The target is a PLAT domain-containing protein. Its site consists mostly of strands, with a helix alongside, and the binder is an antibody Fv.

Target sequence: MKIEFIKNIQFTKLVKADGQLREFNFRKISGSKEGLFSVDVSDDRGNRKMFKMAKSENSWKIVGEEPLPDWIYKNESIFNELIEEELKING

Starting design: VH: QVQLVQSGAEVKKPGASVKVSCKASGYTFTGSLLHWVRQAPGQGLEWMGRINPFNGETKYAPRLQDRVTMTRDTSTSTVYMELSSLRSEDTAVYYCARSFDDGKDYWGQGTTVTVSS VL: DVVMTQSPLSLPVTLGQPASISCKSSQSLKSNQNYTLLNWFQQRPGQSPRRLIYEASNRASGVPDRFSGSGSGTDFTLKISRVEAEDVGVYYCMQILYPPYTFGQGTRLEIK

Co-folded model of the target and the binder:
């Protein structure tokens, strides 16, 4: 039987994306075998964009097949750094 | 036009709770974080926490974490801040504010909460 | 918590003269994208706060160009090139890099 640490890891980070500082909201999805984060951000029209990140080859990468705006993909490495930083603080 | 309209002034006894509302209009309610900031008389500003109105996720200042609860009702575009176990030092004006990103900031008009025995 | 320290706390100024407000943070406010997460707010008497400056040096929409912000790392300055009567109020710096977000103590600007 594995002892589960019940931590609700969730945080907001301001990331400059497409020339604008935007509030990206990260949350770890509990119970996932692969360890996933769900991320949301609003676009310029106030529509919420959601995407997931999974750890692959020692970095967190955007996963899924739904197309996202380019300014999300362009910041993948920044999102990886922010997730790793937060896990270090809460780990 | 973006508006944040807060509920009216409250007078409470120590040990009671208070629940302040913030009704948003003029934008997509679920598209921005809402923050609560308070200001005691003659004092500066204190960030209390924020809520993501889309899913109800909250983050609170550690100093208030055990006494504050933030909720939202998407059907009325309203956020609530409840502060329990009130003390005289909780006497303040309580503000809701829309996000601190690069966009324009919007603040509610403030709600005075007075805690006196 | 990041401590934000403002000086002076009280700033009497002659109408038409410049004003300068200092804000110091207990740690760097530079993000991992190398921009600075420091806001300046104005609170006029009896009103809610209003943002003047974001990212340490950018004026918010509708803010007159007599307001300017400068600084990086831990040392920041808000300047008013010529104080007008409507500038009376309290000015706050705020860091938004590390929750809990924190404000300076405020600087009360008055016309003498």
């Amino acid at each position: 039987m594995k002892i589960e640490f019940i931590k609700n890891i969730q945080f907001t980070k301001l990331v400059k994306a497409d020339g604008q500082l935007r509030e990206f909201n990260f949350r770890k999805i509990s119970g996932s075998k692969e360890g996933l984060f769900s991320v949301d951000v609003s676009d310029d029209r106030g529509n919420r964009k959601m995407f997931k990140m999974a750890k692959s080859e020692n970095s967190w990468k955007i996963v899924g097949e739904e197309p996202l705006p380019d300014w999300i993909y362009k910041n993948e490495s920044i999102f990886n750094e922010l997730i790793e930083e937060e896990l270090k603080i809460n780990g | 036009q973006v508006q944040l309209v807060q509920s009216g002034a409250e007078v409470k006894k120590p040990g009671a709770s208070v629940k302040v509302s913030c009704k948003a209009s003029g934008y997509t309610f679920t598209g921005s974080l809402l923050h609560w900031v308070r200001q005691a008389p003659g004092q500066g500003l204190e960030w209390m926490g924020r809520i993501n109105p889309f899913n109800g996720e909250t983050k609170y200042a550690p100093r208030l974490q055990d006494r504050v609860t933030m909720t939202r009702d998407t059907s009325t575009s309203t956020v609530y801040m409840e502060l329990s176990s009130l003390r005289s030092e909780d006497t303040a004006v309580y503000y809701c504010a829309r996000s601190f990103d690069d966009g324009k900031d919007y603040w509610g008009q403030g709600t005075t909460v007075t805690v006196s025995s | 918590d990041v401590v934000m320290t403002q000086s002076p706390l009280s700033l009497p100024v002659t109408l038409g003269q410049p004003a300068s407000i200092s804000c110091k943070s207990s740690q760097s406010l530079k993000s991992n994208q190398n921009y600075t997460l420091l806001n300046w707010f104005q609170q006029r008497p009896g009103q809610s706060p209003r943002r003047l400056i974001y990212e340490a040096s950018n004026r918010a929409s509708g803010v007159p160009d007599r307001f300017s912000g400068s600084g990086s790392g831990t040392d920041f300055t808000l300047k008013i090139s010529r104080v007008e009567a409507e500038d009376v109020g309290v000015y706050y710096c705020m860091q938004i890099l590390y929750p809990p977000y924190t404000f300076g103590q405020g600087t009360r600007l008055e016309i003498k």

Numbering is sequential along each chain and follows no antibody scheme. All structures and binding changes here come from computational modelling, and none is measured.

## Candidate 1

Heavy-chain S99->H sharply decreases predicted affinity. The serine, in CDR-H3, only grazes target E23. A bulky ring may not fit there, but the variant cannot be placed reliably on the target, so crowding remains a guess.

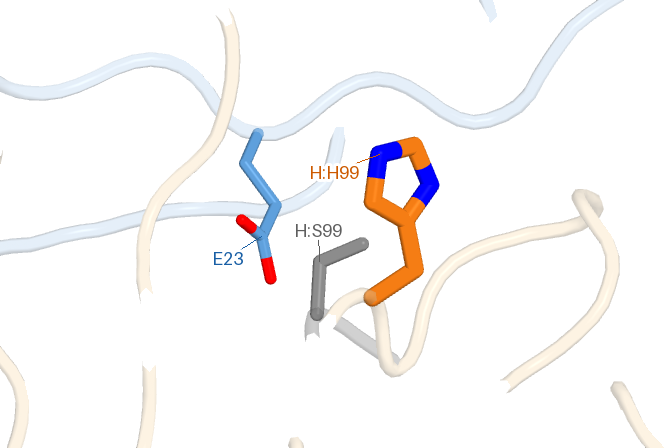
Heavy-chain S99->H near target E23, with the old side chain gray, the new one orange and target residues blue. Dashes in these pictures mark polar contacts in a single prediction; the text follows the consensus of the predictions, so the two can differ.

## Candidate 2

With light-chain Q33->G, modelled association seems to deteriorate. This CDR-L1 glutamine rests against target V15, K16 and I78 and hydrogen-bonds to N75 and the K16 backbone. Glycine presumably forfeits these side-chain contacts, though its binding geometry is uncertain.

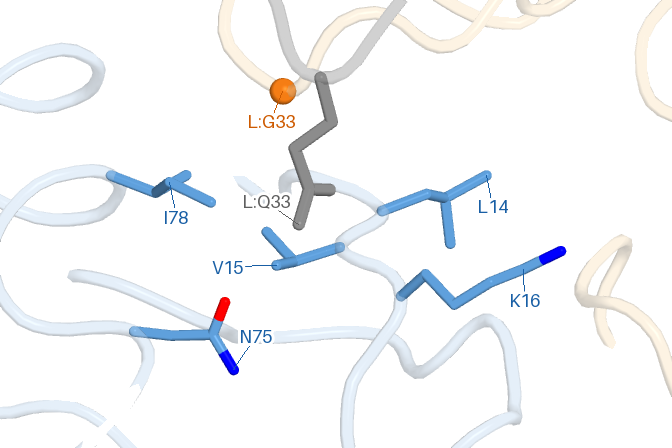
Light-chain Q33->G with target L14, V15, K16, N75 and I78.

## Candidate 3

Carrying light-chain S31->N, the predicted complex appears far more stable than the working design. The CDR-L1 serine has no lasting contact, whereas asparagine hydrogen-bonds to the backbone of target L14. Neighbouring light-chain N32 also gains a hydrogen bond to target E85. The longer amide probably reaches a strand that serine cannot, steadying the loop. This becomes the working design.

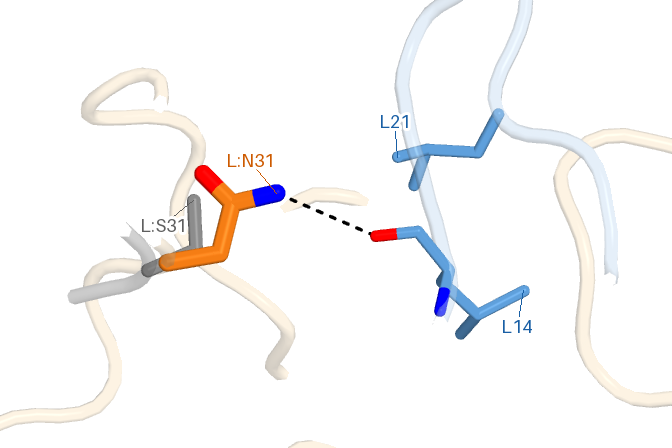
Light-chain S31->N with target L14 and L21.

## Candidate 4

The computed affinity with heavy-chain D101->G roughly equals that of the working design. The CDR-H3 aspartate sits near target E23, another negative charge, while glycine just brushes target L14, L21 and E23. Added loop flexibility may offset any relief from repulsion. The aspartate stays.

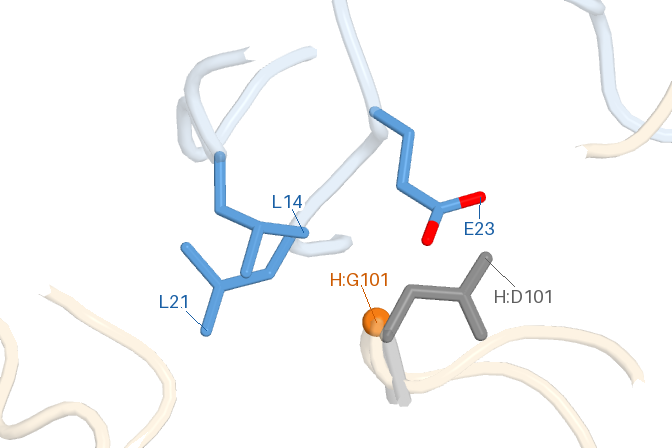
Heavy-chain D101->G with target L14, L21 and E23.

## Candidate 5

Heavy-chain S99->M lowers predicted affinity. Methionine loses serine's faint contact with target E23 and finds no steady partner. New packing appears elsewhere against target L14, N25 and L82, but light-chain N32 loses its hydrogen bond to target E85. Together with the histidine result, this suggests that the position needs a small residue.

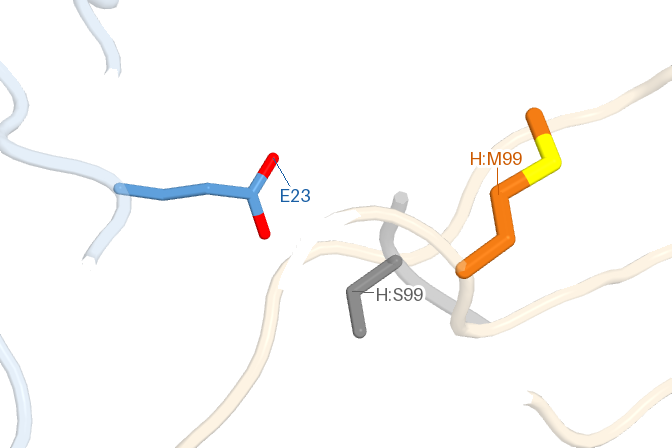
Heavy-chain S99->M near target E23.

## Candidate 6

With heavy-chain G103->N, modelled association seems to hold. Asparagine adds a hydrogen bond from CDR-H3 to target Q20, where glycine has no consistent contact. The bond may only repay the cost of stripping water from the amide. The working design is unchanged.

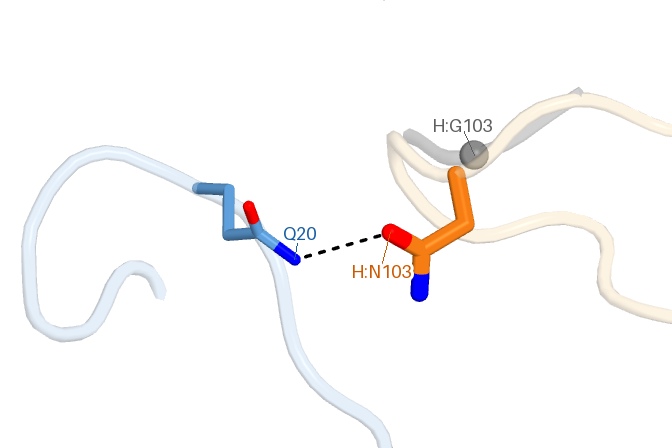
Heavy-chain G103->N beside target Q20.

## Candidate 7

Carrying heavy-chain F54->V, the computed complex appears less stable than the working design. The CDR-H2 phenylalanine lies against target R48 and M50, while valine reaches only R48. The broad ring probably covers these long side chains better, and new packing of heavy-chain L33 against target N25 does not compensate.

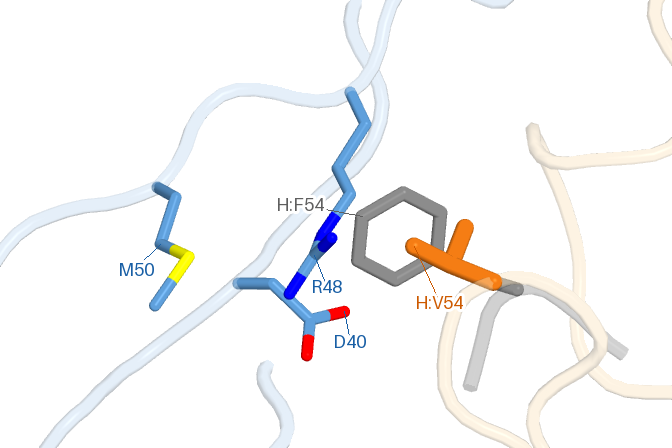
Heavy-chain F54->V with target D40, R48 and M50.

## Candidate 8

The predicted affinity conferred by heavy-chain E57->H + D101->I falls far below that of the working design. Heavy-chain E57, in CDR-H2, contacts target Q10 and forms a salt bridge with R27; heavy-chain D101 lies near target E23. No dependable structure emerges for this complex. Since position 101 tolerates glycine, losing the salt bridge is a plausible cause, but isoleucine's bulk could also matter.

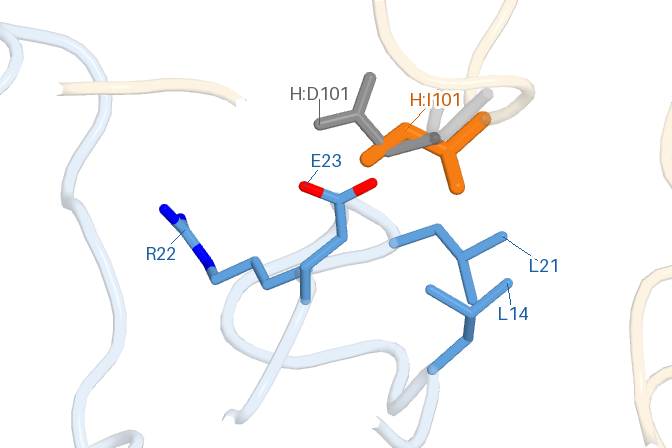
Heavy-chain D101->I with target L14, L21, R22 and E23.

## Candidate 9

Light-chain N32->L increases predicted affinity. Asparagine hydrogen-bonds to E81 and E85 on the target helix, whereas leucine nestles against both and against L82. Covering that leucine and the glutamates' carbon stems is apparently worth more than polar bonds that compete with water. The replacement joins the working design.

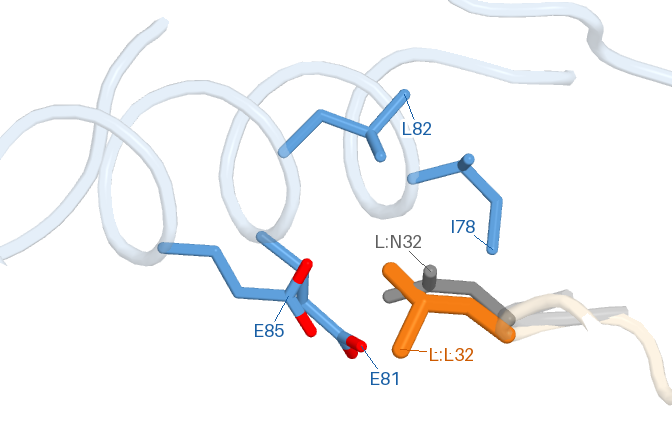
Light-chain N32->L with target I78, E81, L82 and E85.

## Candidate 10

With heavy-chain N55->G + T58->V, computed association seems about the same. Glycine gives up glancing contacts with target R27 and D40. Valine keeps threonine's hydrogen bond to target Q10, which uses the binder's backbone. Heavy-chain F54 gains packing against target D40, while heavy-chain K59 loses its bond to the target Q10 backbone. These shifts may cancel, and neither replacement is kept.

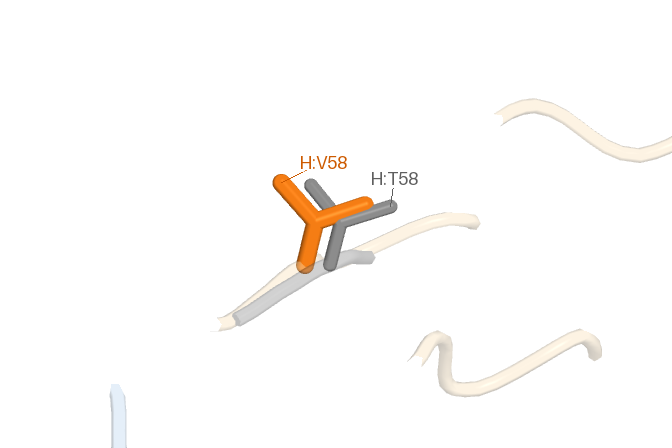
Heavy-chain T58->V, with no target residue close enough to draw.

## Candidate 11

Carrying heavy-chain G103->N + light-chain L37->I, the modelled complex appears more stable than the working design. Asparagine again supplies a hydrogen bond to target Q20. Leucine touches target L14 and L21, isoleucine only L21, and heavy-chain D102 gains a backbone-to-backbone hydrogen bond with target L21. The asparagine alone is neutral in candidate 6, so the gain may come from isoleucine or from the pairing. Both are carried forward.

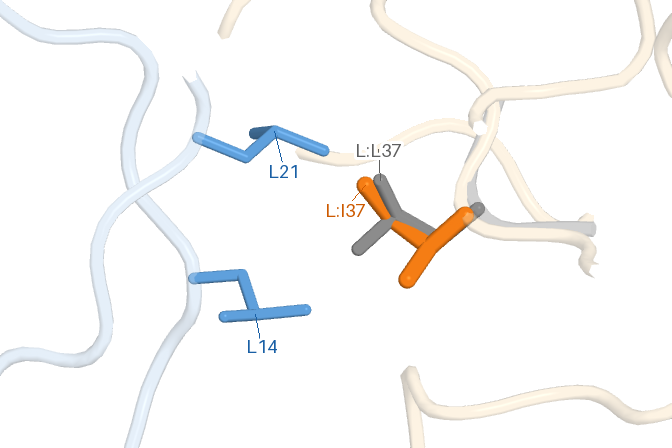
Light-chain L37->I with target L14 and L21.

## Candidate 12

The expected affinity with light-chain Q33->G trails that of the current working design by a wide margin. Glutamine hydrogen-bonds to the target K16 backbone and leans on K16 and I78; glycine holds no contact. Heavy-chain D102 also loses its salt bridge to target K16, although light-chain I37 picks up target L14. The glutamine seems to help anchor the interface around that lysine.

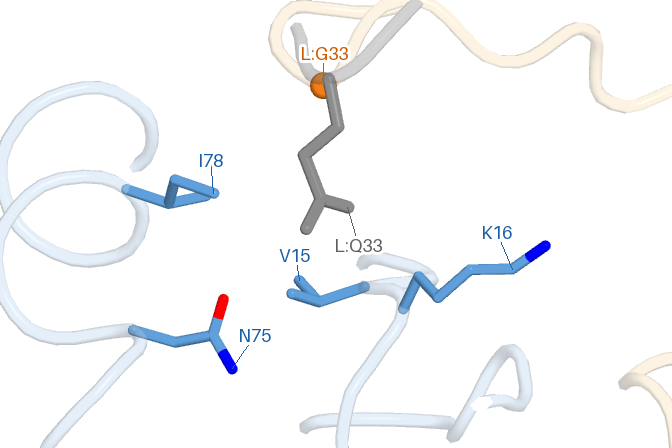
Light-chain Q33->G with target V15, K16, N75 and I78.

## Candidate 13

Light-chain E55->M decreases predicted affinity. The CDR-L2 glutamate forms a salt bridge with target K16 and touches L21. Methionine contacts both but carries no charge. Heavy-chain D102 also loses its bridge to target K16 and its backbone pairing with L21, while heavy-chain F100 gains a backbone bond to target E23. Packing alone appears a poor substitute for charge pairing here.

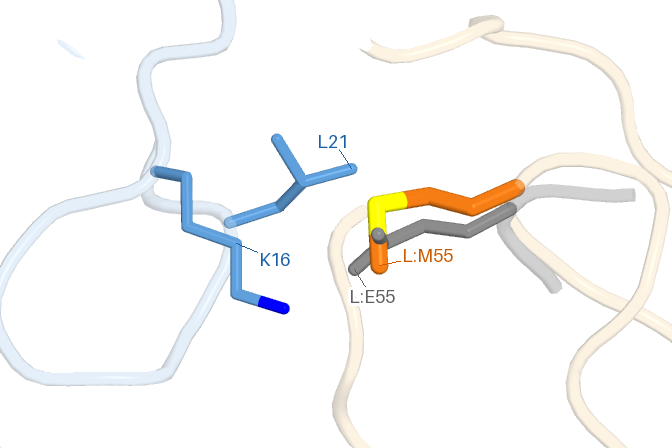
Light-chain E55->M with target K16 and L21.

## Candidate 14

With heavy-chain G31->R, modelled association seems to hold steady. This CDR-H1 position keeps its backbone hydrogen bond to target S42, and arginine adds a bond to the D44 backbone and packing against G46. The light-chain L97 backbone also bonds to target K13. The extra contacts do not explain the flat result, and glycine stays.

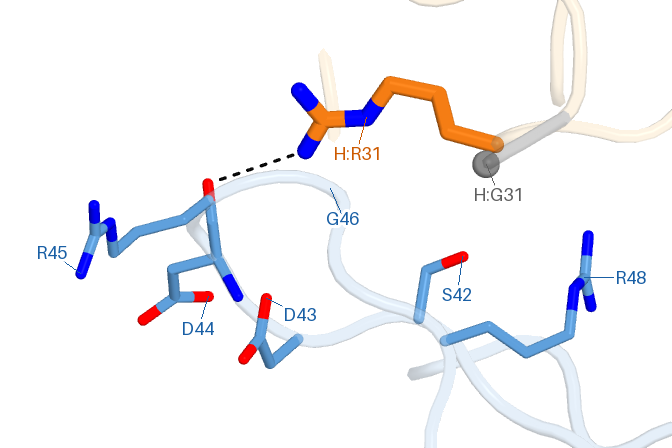
Heavy-chain G31->R with target S42, D43, D44, R45, G46 and R48.

## Candidate 15

Carrying heavy-chain T30->V + L33->F, the predicted complex appears much less stable than the working design. Threonine's backbone hydrogen-bonds to target R48, which valine scarcely reaches. Phenylalanine keeps leucine's packing against target T12 and E23 and adds N25, but loses the backbone bond to E23. Heavy-chain T58 loses its bond to target Q10, while new bonds form elsewhere to target R48 and N25. CDR-H1 may sit less favourably, though neither replacement can be singled out.

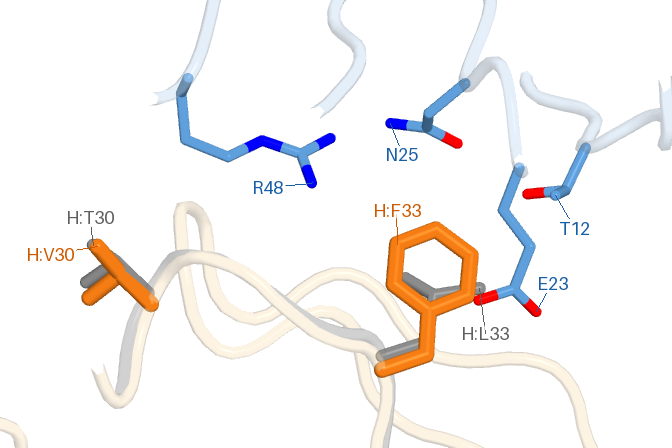
Heavy-chain T30->V + L33->F with target T12, E23, N25 and R48.

## The design and the site

The best design overall is candidate 11, carrying light-chain S31->N + N32->L + L37->I + heavy-chain G103->N. It is predicted to bind far better than the start, with a confidently modelled interface.

Final design: VH: QVQLVQSGAEVKKPGASVKVSCKASGYTFTGSLLHWVRQAPGQGLEWMGRINPFNGETKYAPRLQDRVTMTRDTSTSTVYMELSSLRSEDTAVYYCARSFDDNKDYWGQGTTVTVSS VL: DVVMTQSPLSLPVTLGQPASISCKSSQSLKNLQNYTILNWFQQRPGQSPRRLIYEASNRASGVPDRFSGSGSGTDFTLKISRVEAEDVGVYYCMQILYPPYTFGQGTRLEIK

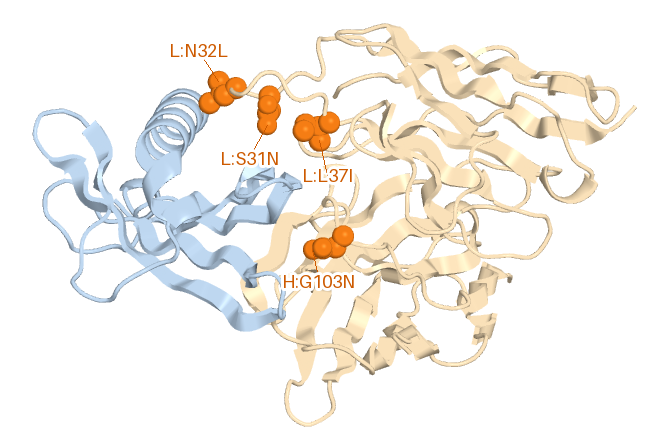
The whole final complex, with the target pale blue, the binder pale orange and side chains that differ from the start as orange spheres.

On the light chain, the predictions favor amides at 31 and 33 that hydrogen-bond to the target backbone at L14 and K16, and a leucine at 32 against the helix. They also favor negative charge around target K16, supplied by light-chain E55 and heavy-chain D102. Light-chain I37 against target L21 is favored in combination with heavy-chain N103 at target Q20.

On the heavy chain, the predictions favor a small residue at 99 and an aromatic ring at 54 over target R48 and M50. More tentatively, since the evidence comes from paired replacements, they favor keeping heavy-chain T30, L33 and E57, the last opposite target R27.

The changes they disfavor are adding bulk at heavy-chain 99, trimming heavy-chain F54 or light-chain Q33, and neutralizing light-chain E55. Extra contacts alone, as with arginine at heavy-chain 31, do not ensure stronger predicted binding.